The target was a bacterial 2-deoxystreptamine N-acetyl-D-glucosaminyltransferase.

Target sequence: MGSPLHTVHGVLSLDVGGLERLVLGLVRHGVQAGHRVSVVCVEAPGQLAAEAAGAAVVSLDKPPGRQQAFVARAAETLSRLRPDVVHTHQIGAAWYLGPAARSLGIPVVHTEHGNHFARLGSRLAALKARLVFRSAARSVDRFCCVSDEIAAAVTRWRTVPRGKVLVVPNGIPLDPGPGLPDPAAVRASLGIPADAPVVGTVGRLVEVKRQDLLIRAVARLRAGFPGVHLVLVGDGPERGRLEAVAREAGLADQTHFLGYHPRPEAVLGIMTAFALTSRSEGFPVSLLEAWRAGVPVASAAVGGIPAVVSDGVSGLLFPPGDDAAAAAALARLLGDPALAGRVGRAGRQTFEANYTLDRMAATYEELYREREAAPRAG

Starting minibinder sequence: MTIEEFLEEFEYMIESGASLDEKIEFMADQFDKFEDEDDFDEFVKEMMKYLIEKGFDDDFDEFIE

This is the structural model for those sequences.
Amino acid sequence: MGSPLHTVHGVLSLDVGGLERLVLGLVRHGVQAGHRVSVVCVEAPGQLAAEAAGAAVVSLDKPPGRQQAFVARAAETLSRLRPDVVHTHQIGAAWYLGPAARSLGIPVVHTEHGNHFARLGSRLAALKARLVFRSAARSVDRFCCVSDEIAAAVTRWRTVPRGKVLVVPNGIPLDPGPGLPDPAAVRASLGIPADAPVVGTVGRLVEVKRQDLLIRAVARLRAGFPGVHLVLVGDGPERGRLEAVAREAGLADQTHFLGYHPRPEAVLGIMTAFALTSRSEGFPVSLLEAWRAGVPVASAAVGGIPAVVSDGVSGLLFPPGDDAAAAAALARLLGDPALAGRVGRAGRQTFEANYTLDRMAATYEELYREREAAPRAG
Amino acid sequence: MTIEEFLEEFEYMIESGASLDEKIEFMADQFDKFEDEDDFDEFVKEMMKYLIEKGFDDDFDEFIE
């Protein structure tokens, strides 16, 4: 255990999302380890700012758009805070806090949570992305990627020097904490019969998550599982469209849009199977939450997921964009309790061995302390 | 490719009336051809400045926001 640090986590905001929940996990872990922890939000603080208990939250309140003057505002803030390290999340936070930290001699660790290069529509869009990422990376000492797929992308596009790049998988607490409701009570509150199969997902309701594909997969399941219910935990701009998809599929009475839930583990406890139908993912925190709950996972084989899920063992993988294949994977889990039990246990074991918050935080702490290790070169 | 070689050709393209598409293609083609990292970082800085001056920075906000 090294000496206490003052760490700054830089984000655009602490809005509701997986990345922000991951950052709050790191904040809480750092405070409990005896570090001083601050969060600097480049934009407004966001809905989750109140959950940064034990840490100072400072907002620069940057308005929309590129505002170069906010590098100086960031430098003023960092000069007052005097952190030992700045850990940025999201390239936009690195864009402002990176140069500010560099001007003060403060090391910068960056974590990239998504693959911004996975789908770019033109050579101009690709050029712009490469220029932005390379510019921000100049101020970053270590460029961490949550998956091998992201690390390969930033290297392939020559946006981050290979010597700065490493992979640090996401981690969440081993224990979800006390006070979770009885699963039977949660089912009753939703009008879900005690023995009904439940397919669920956790995440923002946005186009890239393709919850529309999940709704269509569940509609196909009704032929073999007429009592199946679907629960969607999260909110977002796609909600109205997804409600319409559920109605058109004849699932309105069996689909539950629960909105943001501060404790999604409370809903995971009612699920027979957890599903991800995304077109793209970095390393979804919700996958880890399902694994921690022992819920068997069926997921599209996208992004970082194929590197961490062993198909047929710790989850069932299916081709992205294929609602029939998603339905087939889910049907296997709903129709074979022995398989579902084995997959759920294997997922739990994989989580416990590799993807805990303690392991992730220990790796980042090693990176935070790299300046304490003297260079060997003369 | 050095930054001096790149800027000589880029300036010639401007003077000779090359289209924006031709200049973008040249930037994209040269992106991986810099051997010196300081030259490459200067290339990145100058090309960002150029695209901002030409009003093509709206997608930059997507990555920074």
């Amino acid at each position: 255990m090294g000496s206490p640090l003052h760490t700054v986590h830089g984000v655009l905001s602490l809005d509701v999302g997986g990345l922000e929940r991951l950052v709050l996990g790191l904040v809480r872990h750092g405070v409990q380890a005896g570090h001083r922890v601050s969060v600097v939000c480049v934009e407004a603080p966001g809905q989750l700012a109140a959950e940064a208990a034990g840490a100072a939250v400072v907002s620069l309140d940057k308005p929309p758009g590129r505002q170069q003057a906010f590098v100086a505002r960031a430098a003023e803030t960092l000069s007052r805070l005097r952190p030992d390290v700045v850990h940025t999340h999201q390239i936009g936070a690195a864009w402002y806090l990176g140069p500010a930290a560099r001007s003060l001699g403060i090391p910068v660790v960056h974590t990239e949570h998504g693959n911004h290069f996975a789908r770019l529509g033109s050579r101009l869009a690709a050029l712009k992305a490469r220029l932005v990422f390379r510019s921000a990376a100049r101020s970053v000492d270590r460029f961490c990627c949550v998956s091998d797929e992201i690390a390969a992308a930033v290297t392939r596009w020559r946006t981050v020097p290979r010597g700065k790049v490493l992979v640090v998988p996401n981690g969440i607490p081993l224990d979800p904490g006390p006070g979770l409701p009885d699963p039977a009570a949660v089912r009753a509150s939703l009008g879900i019969p005690a023995d009904a199969p439940v397919v669920g997902t956790v995440g923002r309701l946005v186009e890239v998550k393709r919850q529309d594909l999940l709704i269509r997969a569940v509609a196909r399941l009704r032929a073999g599982f007429p009592g199946v219910h679907l629960v969607l935990v999260g909110d977002g701009p796609e909600r109205g469209r997804l409600e319409a998809v559920a109605r058109e599929a004849g699932l309105a009475d069996q689909t539950h849009f629960l909105g943001y839930h501060p404790r999604p583990e409370a809903v995971l406890g009612i699920m027979t199977a957890f599903a991800l139908t995304s077109r793209s993912e970095g390393f979804p925190v919700s996958l880890l939450e399902a694994w921690r709950a022992g819920v068997p996972v069926a997921s599209a084989a996208v992004g970082g997921i194929p590197a961490v899920v062993s198909d047929g063992v710790s989850g069932l993988l299916f081709p992205p964009g294929d609602d029939a294949a998603a339905a087939a994977a889910l049907a296997r889990l709903l129709g074979d309790p022995a398989l579902a039990g084995r997959v759920g246990r294997a997922g739990r074991q994989t989580f416990e061995a590799n993807y805990t918050l303690d392991r992730m935080a220990a790796t980042y702490e090693e990176l935070y302390r790299e300046r304490e290790a003297a260079p060997r070169a003369g | 490719m050095t930054i001096e070689e790149f800027l000589e050709e880029f300036e010639y393209m401007i003077e000779s009336g090359a289209s924006l598409d031709e200049k973008i293609e040249f930037m994209a083609d040269q992106f991986d051809k810099f051997e010196d990292e300081d030259d490459f970082d200067e290339f990145v800085k100058e090309m960002m400045k150029y695209l901002i001056e030409k009003g093509f920075d709206d997608d930059f906000d997507e990555f920074i926001e």

All structures here were modeled, so every effect on binding is a prediction rather than a measurement.

The first step, Phe56Leu, raised the predicted affinity. This binder loop residue made a backbone hydrogen bond to target Lys128 with either side chain, so that contact did not need the aromatic ring. Elsewhere, binder Asp61 gained a salt bridge with target Lys62, but nothing at position 56 itself explained the improvement. The Leu56 variant became the working design.

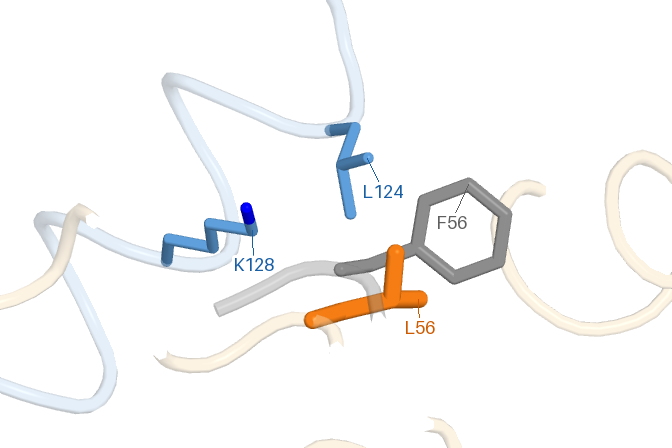
Phe56Leu, with the old side chain in gray, the new one in orange, and target Leu124 and Lys128 in blue. These views use one predicted model apiece and draw its polar contacts as dashes; the discussion ignores those that don't recur across predictions.

Asp61Gln, in the binder's fourth helix, was predicted to be severely damaging. The aspartate had formed a salt bridge with target Lys62 and hydrogen bonds to target Tyr96 and the Arg66 backbone, whereas glutamine kept only the packing against target Gly65. Binder Asp57 and Phe60 also lost their contacts with Arg66. The short, charged side chain probably organized this whole polar patch, and it was retained.

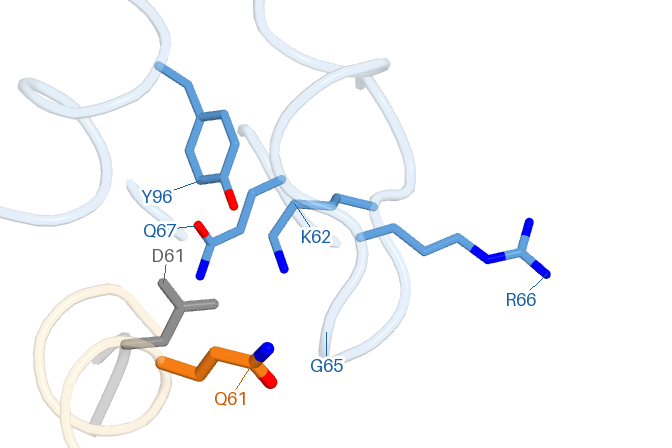
Asp61Gln beside target Lys62, Gly65, Arg66 and Tyr96.

At the binder's C-terminus, Glu65Gln left the predicted affinity essentially unchanged. Both residues merely grazed target Leu12, Gln90 and His116, so removing the charge apparently disturbed little. The working design kept Glu65.

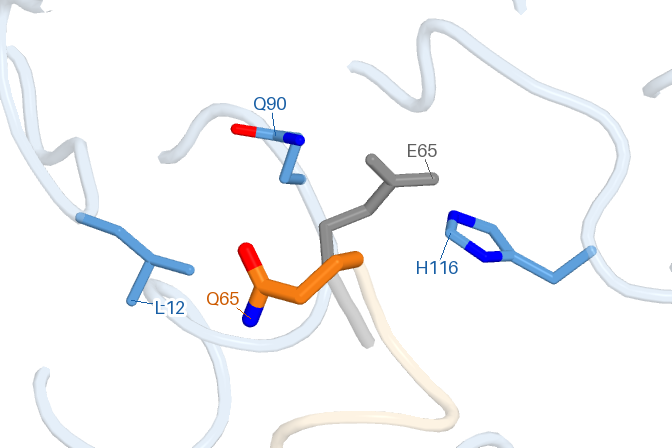
Glu65Gln with target Leu12, Gln90 and His116.

With Met48Lys, in the binder's third helix, predicted affinity fell sharply. Methionine had rested against target Trp95 and Leu131, while the lysine variant could not be placed reliably on the target. That left no new contacts to interpret, although the cost of burying a charge against hydrophobic side chains is a plausible cause. The mutation was dropped.

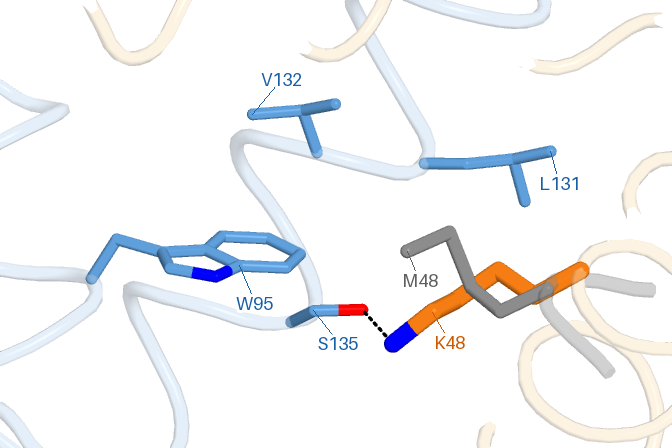
Met48Lys near target Trp95, Leu131, Val132 and Ser135.

Phe40Gln, in the same helix, was predicted to be tolerated, with no net gain. The ring had lain against target Arg134 and Arg158, and glutamine reached only Arg134. Binder Phe34 and Glu37 lost their polar links to Arg158, but new contacts appeared, including binder Asp32 against that arginine and binder Val44 against target Ser135. Gains and losses may have balanced, and Phe40 stayed.

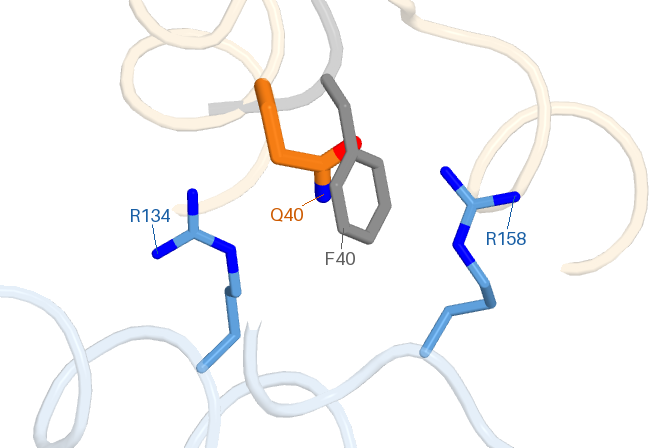
Phe40Gln alongside target Arg134 and Arg158.

The next step, Glu65Met, came out level in the prediction. Of the glutamate's faint contacts, methionine kept only the one with target His116, suggesting that it found no hydrophobic pocket at the chain's end. Added packing of binder Val44 against target Ser135 and binder Phe63 against target Leu120 brought no evident benefit, and the mutation was not adopted.

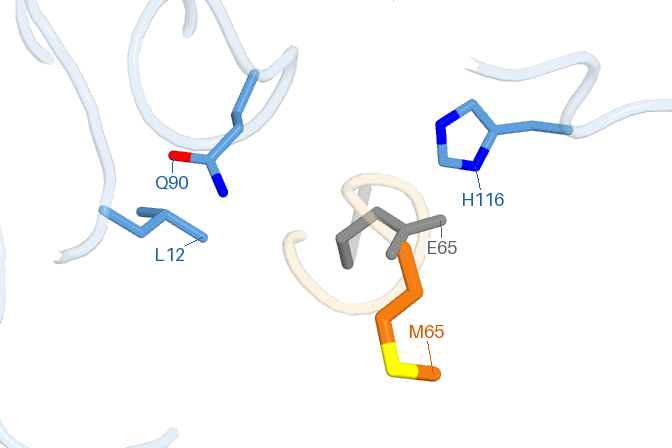
Glu65Met with target Leu12, Gln90 and His116.

Asp32Ile, in the loop after the binder's second helix, was computed to be strongly unfavorable. Aspartate had formed a salt bridge with target Arg130. The mutant bound in a different orientation in the model, with Ile32 against target Trp95 and Ser135 and making a backbone hydrogen bond to target Gln68. The charge pair may therefore have helped hold the binder in register, and the new contacts evidently did not replace it. Asp32 was kept.

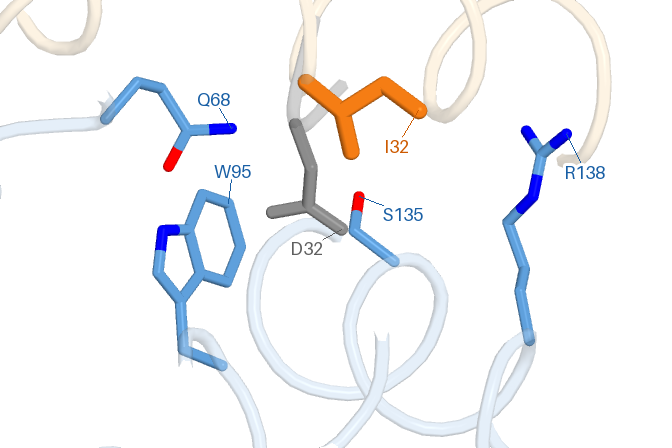
Asp32Ile, with the old binder laid onto the new pose, near target Gln68, Trp95 and Ser135.

Val44Ile, in the third helix, came out behind in the prediction. Isoleucine preserved valine's packing against target Leu131 and Arg134 and also reached Ser135. The binder's fourth helix gained some packing too, while its Asp61 lost the salt bridge with target Lys62. These contacts did not clearly explain the decline, though the extra methyl group may have fitted poorly. Valine remained.

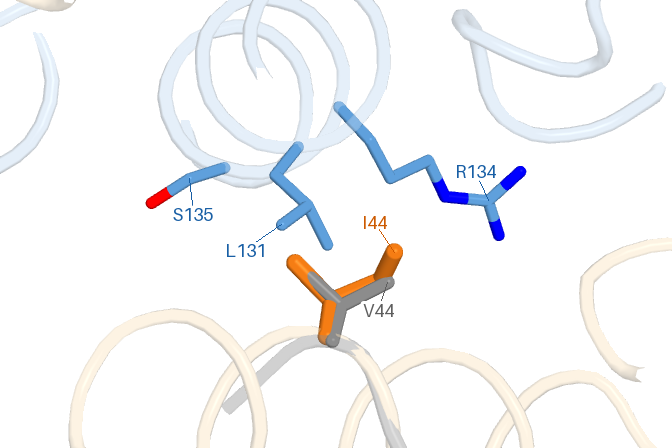
Val44Ile next to target Leu131, Arg134 and Ser135.

Ile64Leu and Glu65Gln, made together at the end of the fourth helix, were predicted to be advantageous. In the working design, Ile64 had packed only against target Gly92. Leucine, which branches farther from the backbone, nestled among target Arg66, Ile91, Gly92, Trp95 and Val132 and made a backbone-to-backbone hydrogen bond with Gly92. Binder Gln65 still only brushed the surface, and since that mutation had been neutral alone, leucine was the likely source of the gain. The bridge from binder Asp61 to target Lys62 disappeared here too, so it was apparently dispensable. Both mutations entered the working design.

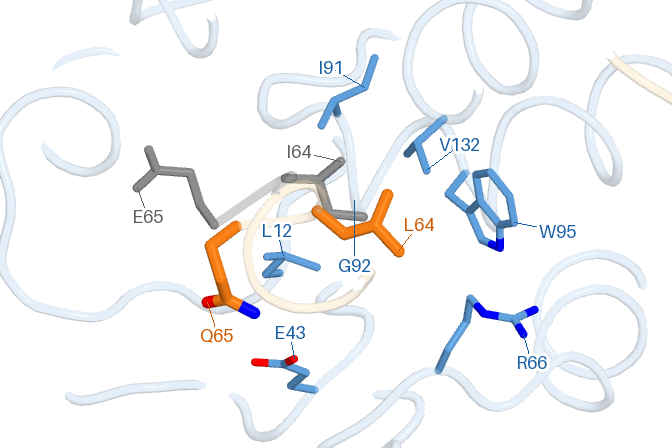
Ile64Leu and Glu65Gln among target Leu12, Arg66, Ile91, Gly92, Trp95 and Val132.

Predicted affinity fell when Glu35Gln was combined with Leu64His. Binder loop residue 35 gave up a marginal contact with target Arg158. Histidine left the site that leucine had filled and leaned on target Leu12 instead, while binder Phe63 lost contact with target Leu120 and Ala125. A polar ring seems a poor match for that largely hydrophobic site, but neither mutation was tested alone. Both were discarded.

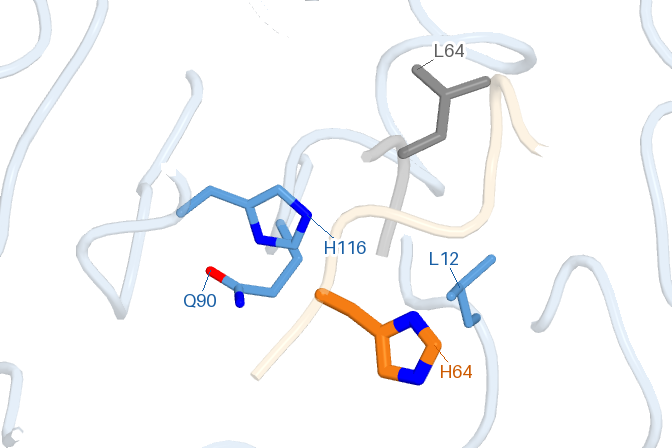
Leu64His, with the old binder laid onto the new pose, near target Leu12, Gln90 and His116.

Phe31Ile, in the second helix, came out ahead in the prediction. Phenylalanine had touched target Leu127, Arg130, Leu131 and Arg158, and isoleucine touched only Arg130. However, binder Glu35 gained a backbone hydrogen bond to Arg158, and binder Glu37 and Phe43 now met target Pro161 and Leu131, respectively. The smaller side chain may have let neighboring segments settle closer, outweighing its own lost packing and the loss of binder Leu64's hydrogen bond with target Gly92. Ile31 was carried forward.

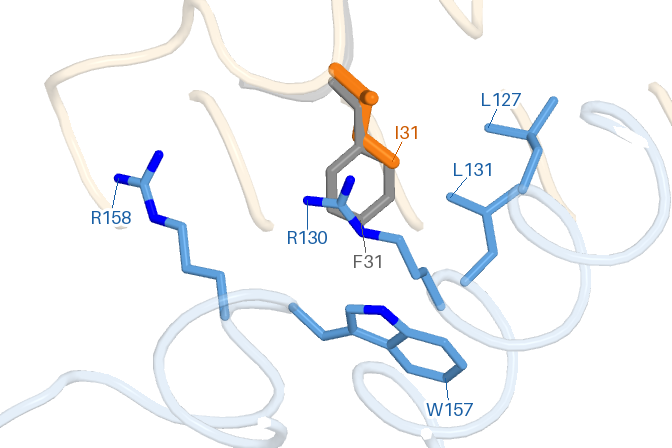
Phe31Ile with target Leu127, Arg130, Leu131 and Arg158.

Earlier in that helix, Ile24Val was computed to be neutral. Either side chain lay against target Leu124, so the contact survived the removal of a methyl group. The hydrogen bond between binder Leu64 and target Gly92 returned without apparent benefit, and the working design kept Ile24.

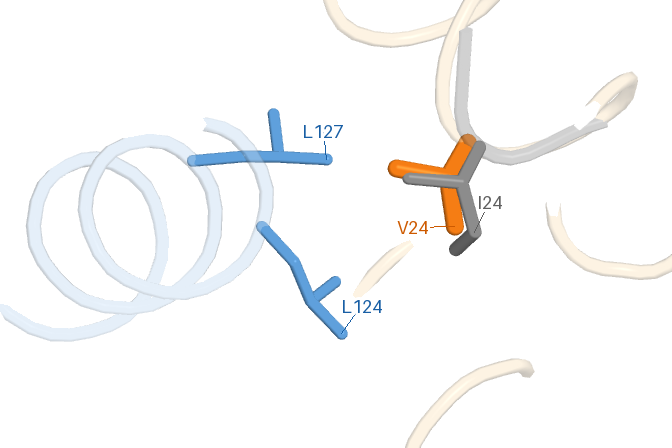
Ile24Val beside target Leu124 and Leu127.

Phe63Leu, in the fourth helix, was predicted to be tolerated but offered no advantage. Leucine covered the same target residues, Lys128, Ala129 and Val132, suggesting that hydrophobic bulk sufficed without an aromatic ring. Phe63 stayed in place.

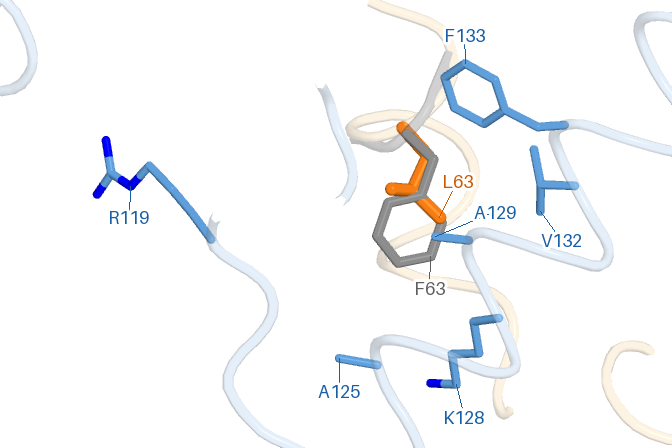
Phe63Leu near target Lys128, Ala129 and Val132.

The step pairing Val44Ile with Asp57Pro came out far behind in the prediction. Ile44 met target Leu131 and Arg134 just as valine had, but proline, in the loop before the fourth helix, gave up aspartate's salt bridge with target Arg66 and found no stable partner. Binder Ile52 gained packing against Arg66, while binder Glu25, Glu35 and Glu37 each lost contacts. The missing charge and a stiffer loop may have contributed, but Val44Ile had already been unfavorable alone, so the blame could not be divided. Neither was kept.

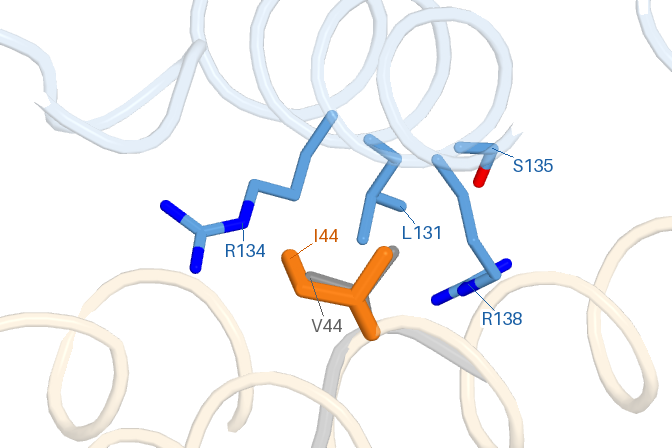
Val44Ile with target Leu131, Arg134, Ser135 and Arg138.

The best design overall carried Phe31Ile, Phe56Leu, Ile64Leu and Glu65Gln. It came out far ahead of the starting binder in the prediction, with a confidently modeled interface.

Final sequence: MTIEEFLEEFEYMIESGASLDEKIEFMADQIDKFEDEDDFDEFVKEMMKYLIEKGLDDDFDEFLQ

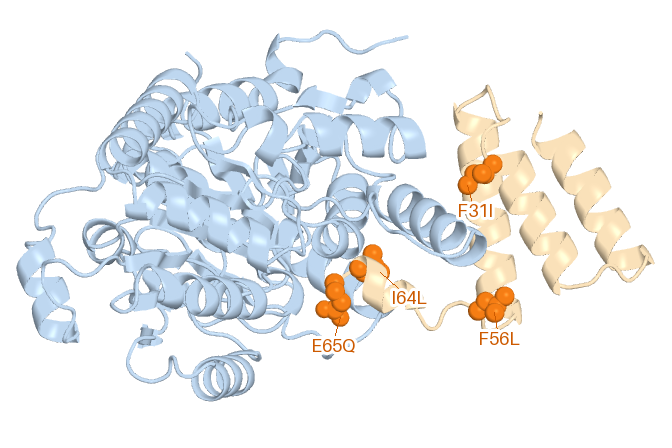
The whole final complex, with the target in pale blue, the binder in pale orange, and side chains that differ from the start as orange spheres.

Taken together, the predictions favored a binder with a hydrophobic center bordered by acidic side chains. Binder Phe43, Val44, Met47 and Met48 covered target Leu131, while binder Phe60, Phe63 and Leu64 gathered around target Val132. Shape seemed to matter more than size: the preferred binder residues were leucine at 64, reaching target Gly92 and Trp95, isoleucine at 31, valine at 44 and leucine at 56. Positions 24, 40, 63 and 65 accepted the substitutions tried.

Around that center, the models favored binder Asp32 facing target Arg130, and binder Asp61, probably with Asp57, facing target Arg66. Other binder acids paired with target Arg123, Lys128, Arg134 and Arg158, though those salt bridges were not tested directly. The changes to avoid, by these predictions, were removing the anchoring aspartates, placing a positive charge at 48, enlarging Val44 and, less certainly, introducing histidine at 64 or proline at 57.